# Nanobody substitutions at the surface of an archaeal AP2 domain-containing protein

The target was an AP2 domain-containing protein from unclassified Euryarchaeota.

Target sequence: MELGCGMRAMTVKGREYLYVWHYETRDGRRKQMYDYVGPAGDADARRRAGEALEAYTRRAVDEARRRLQASRIAAMAAGR

Starting nanobody, numbered sequentially along the chain: QVQLQESGGGLVQPGGSLRLSCTASESDVIIVSMGWYRQISGKERELVARIESFGPKIDYSDSVKGRFTITRDNTKNTVYLQMNSLKRGDTAVYYCNADYLSPRGPGEIWGQGTQVTVSS

The predicted pose of the binder on its target:
């Protein structure tokens, strides 16, 4: 399982624009989604990108913990 | 501005094959995924296959797994759908779809649709 988020920058006519990508589940499938955060020169955009990355990373860690717990429960049940 | 050009549809007998293609022409955008959806008459549009531009992820609907293959030409902003072992139930209008990024935010664009008819 990947961390499930990251940065993507695009350059148009010499200007760089920032996006934060992450995965969501849509119709039972994981889909890579992009949040626009703004031009790279904007300090508010850089801050929002950092906050989004932290939030999405925390979600990914929490999901990994839940999956591990479910696997432990299933393994214990199989021992009955 | 993004535009999609689709080709490759048509009439084929059951068991036959077709290859669809879809090319995105780009201006001031980056394509981040492309794929096909289809609309079988009387039903809602459904995913067929989709490929991400910046990652290894490829999605197929269960109904086409093992028969359809989506590929991307890294040099042409083009995706191909190879449709093998076609069945009458695959008859539908097939629509190309692309997700893109722009200076104004993310966007989505649909093609005009390509008829695929499987008939004997």
């Amino acid at each position: 399982m990947e961390l499930g988020c990251g940065m993507r920058a695009m350059t148009v006519k010499g200007r760089e624009y920032l996006y934060v990508w992450h995965y969501e589940t849509r119709d039972g499938r994981r889909k890579q989604m992009y949040d626009y955060v703004g031009p790279a020169g904007d300090a508010d955009a850089r801050r929002r990108a950092g906050e989004a990355l932290e939030a999405y990373t925390r979600r990914a860690v929490d999901e990994a913990r839940r999956r591990l717990q479910a696997s432990r429960i299933a393994a214990m049940a199989a021992g009955r | 501005q993004v535009q999609l050009q689709e080709s490759g549809g048509g009439l084929v007998q059951p068991g036959g094959s077709l290859r669809l293609s879809c090319t995105a022409s780009e201006s001031d955008v980056i394509i981040v995924s492309m794929g096909w959806y289809r609309q079988i008459s009387g039903k809602e549009r459904e995913l067929v296959a989709r490929i991400e531009s910046f990652g290894p992820k490829i999605d197929y609907s269960d109904s086409v797994k093992g028969r359809f293959t989506i590929t991307r030409d890294n040099t042409k902003n083009t995706v191909y759908l190879q449709m093998n072992s076609l069945k009458r139930g695959d008859t539908a209008v097939y629509y190309c779809n692309a997700d893109y990024l722009s200076p104004r935010g993310p966007g989505e664009i649909w093609g005009q649709g390509t008829q695929v008819t499987v008939s004997s």

All structures and changes in binding described here were predicted by computation rather than measured.

## CDR1 and CDR2

The Val32Pro/Lys57His mutant was predicted to be affinity-enhancing and became the best design so far. In CDR1, Pro32 rested against target Tyr34 as valine had, while in CDR2, His57 only grazed target Arg30, against which lysine had packed. Binder Ile30 and Asp59 gained contact with target Arg8 and Arg29, respectively, and binder Glu52 drew away from target Gln32. Proline may have stiffened its loop, and histidine may have eased repulsion beside the arginine, but their contributions were not separated.

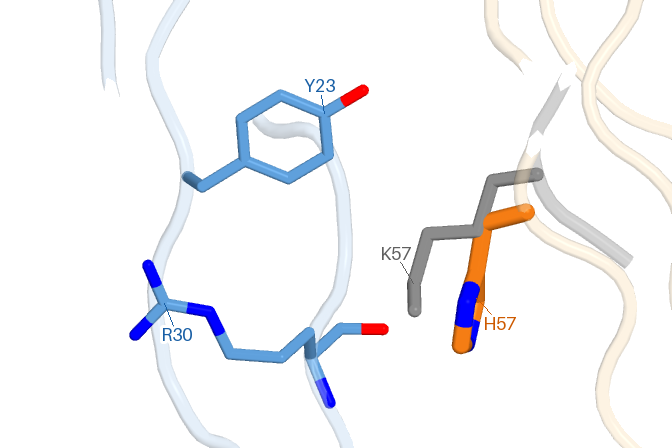
Lys57His near target Tyr23 and Arg30, with the old side chain in gray, the new one in orange and target residues in blue. The close-ups each come from a single predicted structure, whose polar contacts are dashed; the discussion ignores those that don't recur across predictions.

Following Phe54His/Arg104Gly, predicted affinity fell sharply relative to the best design so far. Phe54 in CDR2 had lain against target Arg8, whereas Arg104 in CDR3 had only brushed target Tyr36. The mutant could not be placed reliably on the target. A smaller, more polar ring may have been a poorer partner for the arginine, although glycine could also have loosened CDR3.

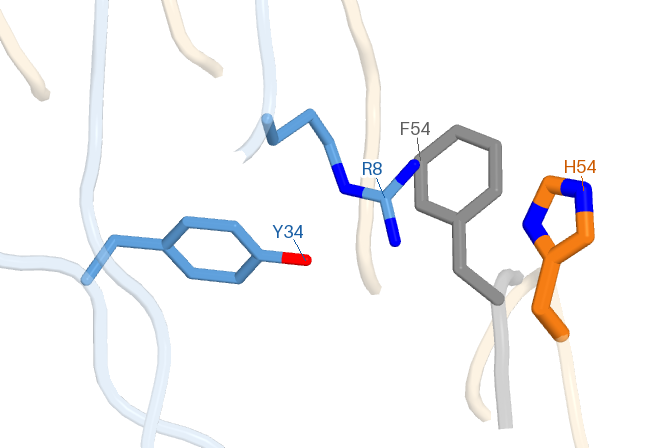
Phe54His, overlaid on the earlier design's pose, with target Arg8 and Tyr34.

By the model's reckoning, Gly55Pro was a weaker binder than the best design so far. Glycine had lightly touched target Tyr23, and proline lightly touched both Tyr23 and Gln32. Binder Glu52 gave up its hydrogen bond and packing with Tyr23 and, along with Phe54, hydrogen-bonded to target Gln32 instead. Binder Ile30 also lost target Arg8. Restricting the CDR2 backbone apparently cost more than it returned in this setting.

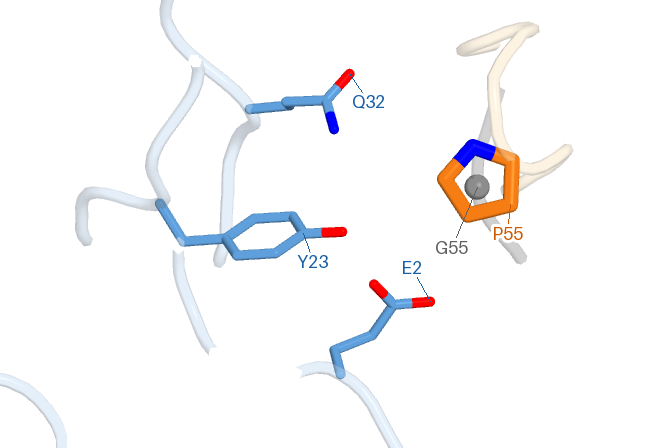
Gly55Pro with target Glu2, Tyr23 and Gln32.

## CDR3 and the flanking loops

The binder bearing Arg104Gly/Gly105Arg was expected to hold the target less well than the best design so far. Gly104 skimmed target Tyr19 and Tyr36, while Arg105 found no lasting partner and lacked the backbone hydrogen bond that Gly105 had made to Tyr19. Binder Pro106 gained contact with target Tyr34, but Pro103 lost its backbone bond to target Tyr36, and Ile30 left target Arg8. Moving the glycine along the loop probably disturbed its backbone fit.

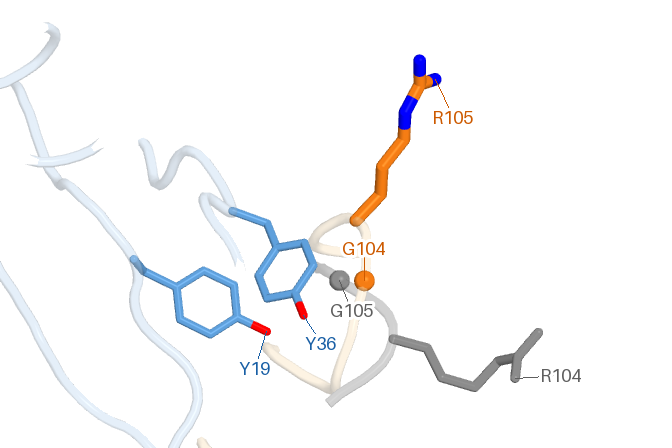
Arg104Gly/Gly105Arg with target Tyr19 and Tyr36.

Glu52Asn/Gly105Ala was predicted to be strongly affinity-lowering, and yielded no dependable binding arrangement. Both positions had hydrogen-bonded to target tyrosines, Glu52 to Tyr23 and the Gly105 backbone to Tyr19. Asparagine is shorter than glutamate and uncharged, so it may have suited this basic surface less well, though the effect of the alanine could not be excluded.

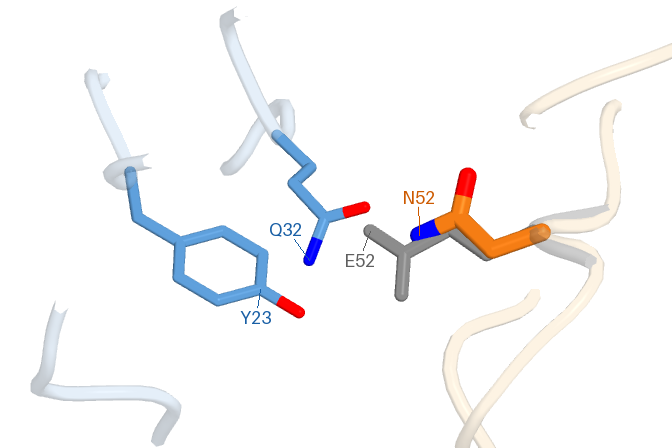
Glu52Asn, superimposed on the earlier design's pose, with target Tyr23 and Gln32.

With Asp28Val/Asp99Ala, computed affinity dropped steeply, and the binder's position became uncertain. Asp28 in CDR1 had packed against target Val12, and Asp99 in CDR3 had formed a salt bridge with target Lys31. Removing that bridge, and negative charge more generally, offered a plausible explanation on a face so rich in arginine and lysine. Neither substitution was examined alone.

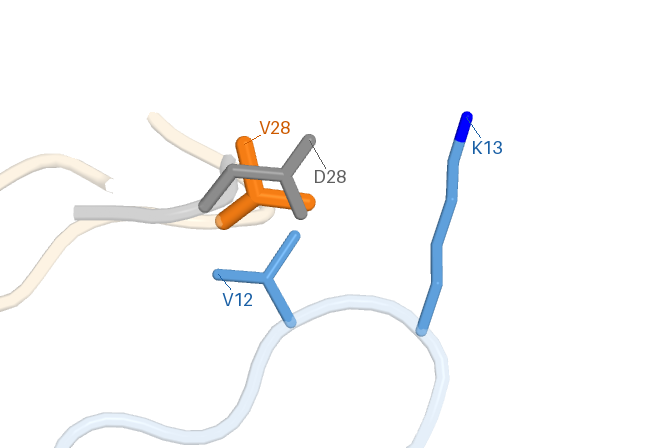
Asp28Val with target Val12 and Lys13.

The model judged Pro32Met/Ser102Trp a much weaker binder than the best design so far. Pro32 had sat against target Tyr34, and Ser102 in CDR3 had made a backbone hydrogen bond to target Tyr19. No convincing complex emerged. Both replacements were larger, so crowding at either closely apposed site could have been responsible.

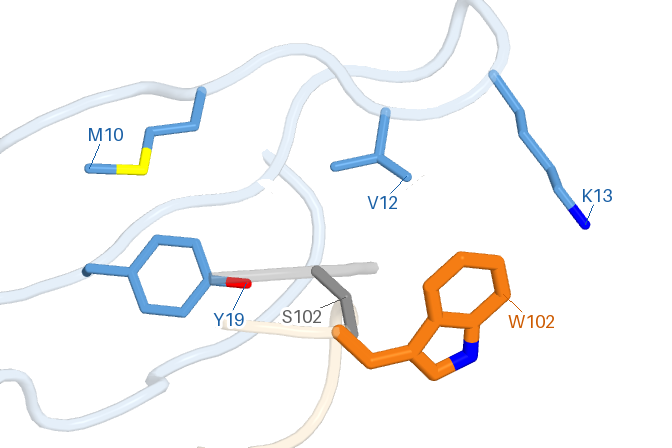
Ser102Trp with target Met10, Val12, Lys13 and Tyr19.

## The target's tyrosine cluster

The binder carrying Ser53Lys/Pro106Val was predicted to grip the target better and became the best design so far. Position 53 in CDR2 made no persistent target contact as either serine or lysine. In CDR3, Pro106 had packed only against target Tyr19, whereas Val106 also reached Tyr34 and Tyr36. Binder Arg50 met target Lys31, and Glu52 traded packing on target Tyr23 for a hydrogen bond to the backbone of target Gln32. The Gly105 bond to Tyr19 and the Ile30 contact with target Arg8 were lost. A compact, branched side chain among aromatic rings was a plausible source of the gain, but an indirect effect of Lys53 remained possible.

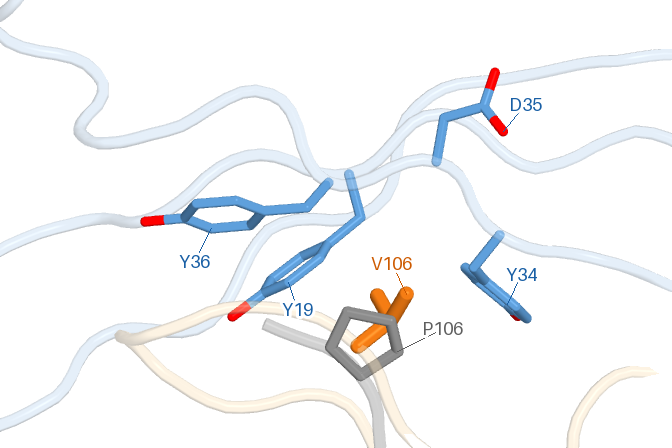
Pro106Val with target Tyr19, Tyr34, Asp35 and Tyr36.

On this background, Gly105Arg was predicted to be roughly affinity-preserving, and was not carried forward. Arginine, like glycine, only brushed target Tyr19 and Tyr36. Binder Arg104 settled against target Tyr17 and Tyr36, and Val106 against target Asp35, while Pro103 lost its backbone bond to Tyr36. Unlike in the earlier Arg105 mutant, Arg104 was retained and Gly105 had no hydrogen bond left to lose, which may explain the tolerance.

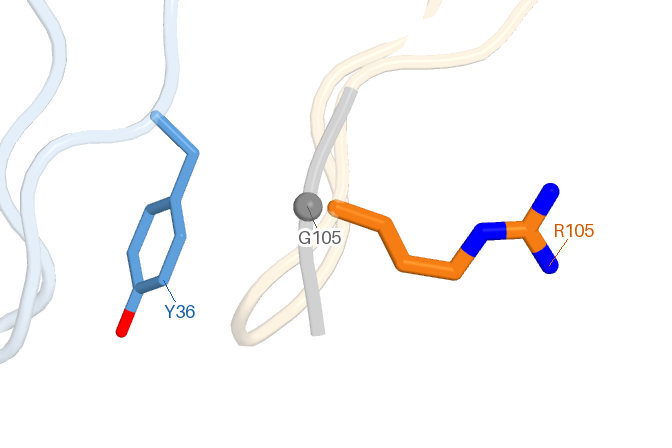
Gly105Arg with target Tyr36.

After Val106Trp, modelled affinity decreased greatly. Valine had fitted against target Tyr19, Tyr34 and Tyr36, but with tryptophan no trustworthy placement was found. Since proline and valine had both been accommodated, the large indole ring probably exceeded the available space.

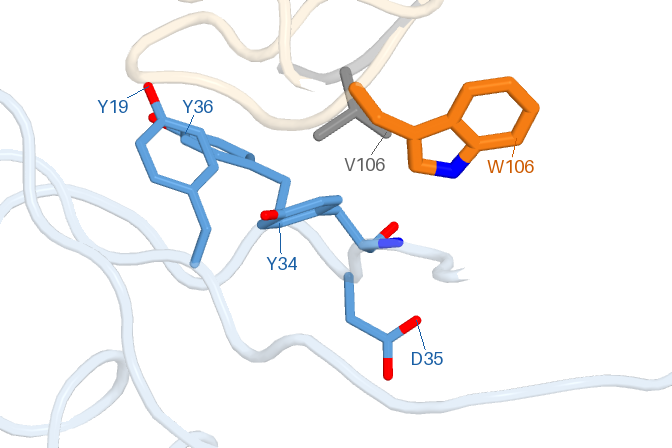
Val106Trp, overlaid on the earlier design's pose, with target Tyr19, Tyr34, Asp35 and Tyr36.

By the model's estimate, Pro103Gly bound far more weakly than the best design so far. This CDR3 proline had packed against target Met10, Val12 and Tyr17 and made a backbone hydrogen bond to Tyr36. Glycine sustained none of these contacts. The binder shifted, Val106 lost target Tyr36, and Glu52 lost its bond to target Gln32. This single substitution suggested that the proline ring provided both a hydrophobic anchor and the rigidity to position the loop.

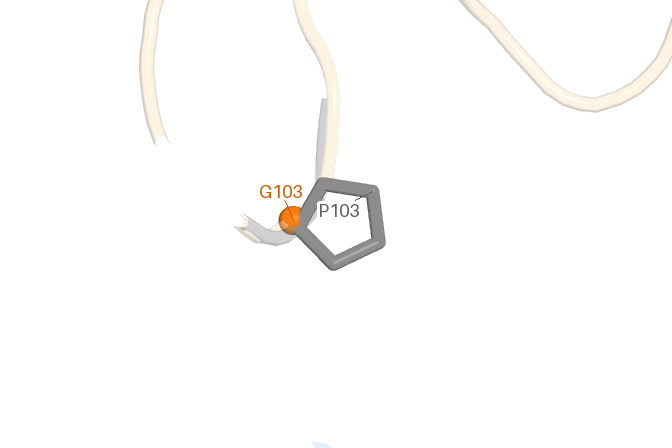
Pro103Gly, with the old binder laid onto the new pose.

## The hydrophobic patch and the basic edge

The binder bearing Pro32Leu/Arg50Gln was expected to adhere far less well than the best design so far, and its orientation was unresolved. Pro32 had contacted target Tyr34, while Arg50 in CDR2 had packed against target Lys31 despite their like charges. Any relief of repulsion by glutamine was evidently insufficient. Together with the methionine mutant, this hinted that position 32 preferred a compact residue such as valine or proline, although both larger residues had arrived with another substitution.

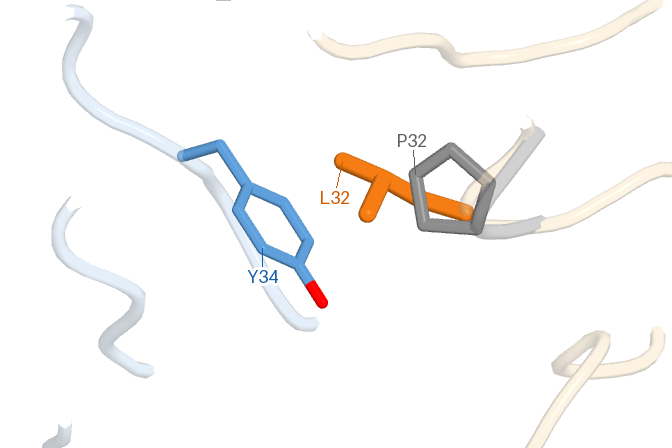
Pro32Leu, superimposed on the earlier design's pose, with target Tyr34.

Val29Tyr/Phe54Ala was predicted to be affinity-lowering. In CDR1, Val29 had scarcely reached target Met10, whereas tyrosine packed against both Met10 and Val12. Ala54 lost the contact with target Arg8, which now lay against binder Ile30 and close to the like-charged Lys53. Binder Leu101 gained Met10, but Asp28 lost Val12, Pro103 lost Met10, and Val106 lost target Tyr36. The tyrosine may thus have displaced existing contacts, while alanine left the arginine without its aromatic partner.

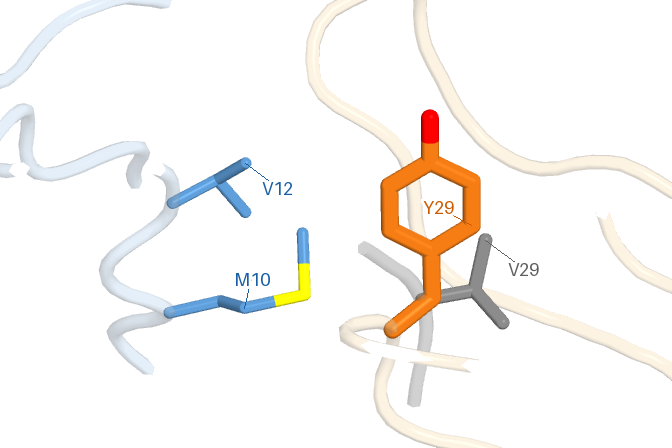
Val29Tyr with target Met10 and Val12.

Following Leu101Phe/Arg104Lys, predicted affinity declined markedly. In CDR3, Phe101 kept leucine's contacts with target Tyr19 and Tyr34 and added Met10, while Lys104 lost arginine's light touch on target Tyr36. The binder, however, adopted a different orientation, so the added contact did not indicate a better fit at the original site. The bulkier ring may have forced this rearrangement.

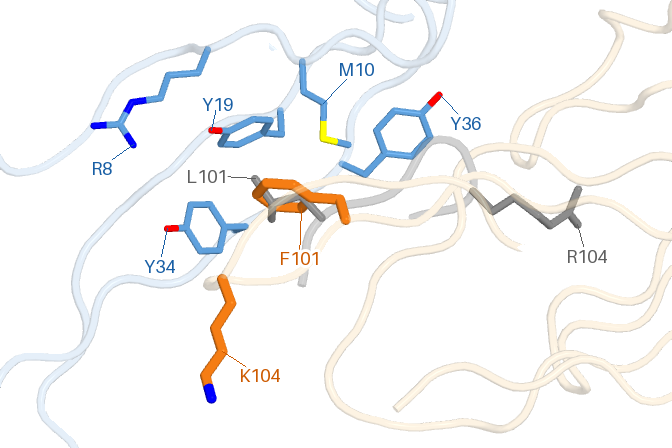
Leu101Phe/Arg104Lys with target Arg8, Met10, Tyr19, Tyr34 and Tyr36.

The model rated Phe54Leu/Leu101Phe a weaker binder than the best design so far. Phe101 again contacted target Met10, Tyr19 and Tyr34, and the binder again lay differently. Leu54 left target Arg8 for Tyr36, Val37 and Gly38, with a backbone hydrogen bond to target Arg48. Reorientation in both Phe101 mutants pointed toward that substitution, without isolating it.

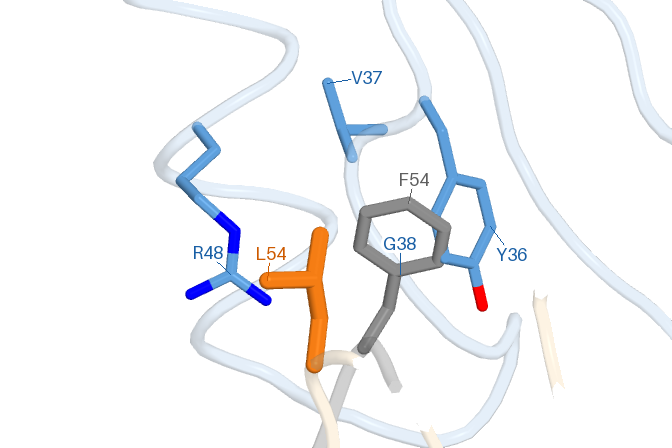
Phe54Leu with target Tyr36, Val37, Gly38 and Arg48, the old binder laid onto the new pose.

The binder bearing Gly55Pro, now on the Ser53Lys/Pro106Val background, was predicted to hold the target better and became the best design so far. Glycine had made no stable contact, proline grazed target Tyr23 and Gln32, and binder framework residue Leu47 lost target Arg29. These contacts did not explain the gain. Because binder Glu52 was already bonded to Gln32, proline may this time have stabilised an existing CDR2 shape, whereas earlier it had imposed a new one.

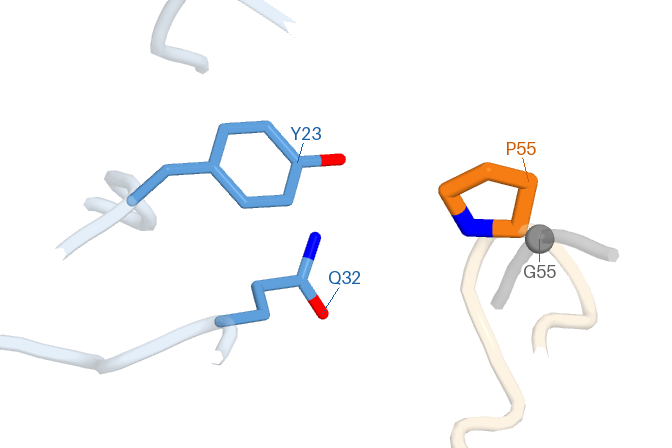
Gly55Pro with target Tyr23 and Gln32.

## The interface as a whole

The best design overall carried Val32Pro/Ser53Lys/Gly55Pro/Lys57His/Pro106Val. It was predicted to bind far better than the starting nanobody, with moderate confidence in the modelled interface.

Final sequence: QVQLQESGGGLVQPGGSLRLSCTASESDVIIPSMGWYRQISGKERELVARIEKFPPHIDYSDSVKGRFTITRDNTKNTVYLQMNSLKRGDTAVYYCNADYLSPRGVGEIWGQGTQVTVSS

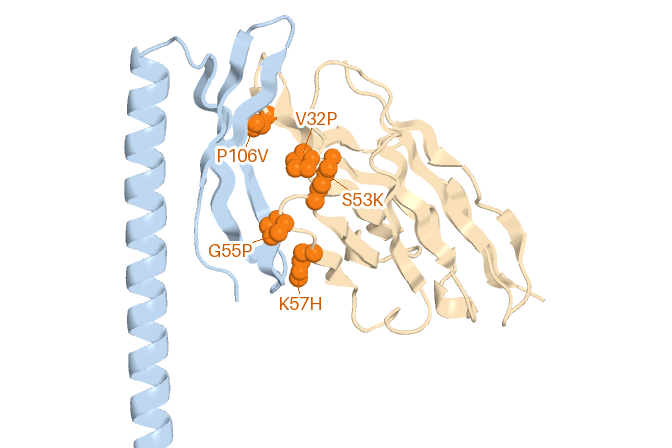
The final complex, with the target in pale blue, the binder in pale orange and side chains differing from the start as orange spheres.

The predictions favored compact hydrophobic residues in CDR3 against the target's strands: Pro103 on Met10, Val12 and Tyr17, Val106 among Tyr19, Tyr34 and Tyr36, and Leu101 against Arg8, Tyr19 and Tyr34. Backbone hydrogen bonds from binder Ser102 and Pro103 accompanied this packing. Glycine at 103 and tryptophan at 106 were the clearest things to avoid, while paired substitutions also cautioned against greater bulk at 32, 101 and 102.

Along the basic edge, the favored design paired binder Asp59, Glu52 and Asp99 in salt bridges with target Arg29, Arg30 and Lys31, respectively, and laid the aromatic Phe54 against target Arg8. Every mutant that replaced Glu52, Asp99 or Phe54 was predicted to bind less well, although each carried another substitution. Proline at 55 was favored only once Lys53 and Val106 were present, so the predictions supported judging loop rigidity together with the rest of the binder.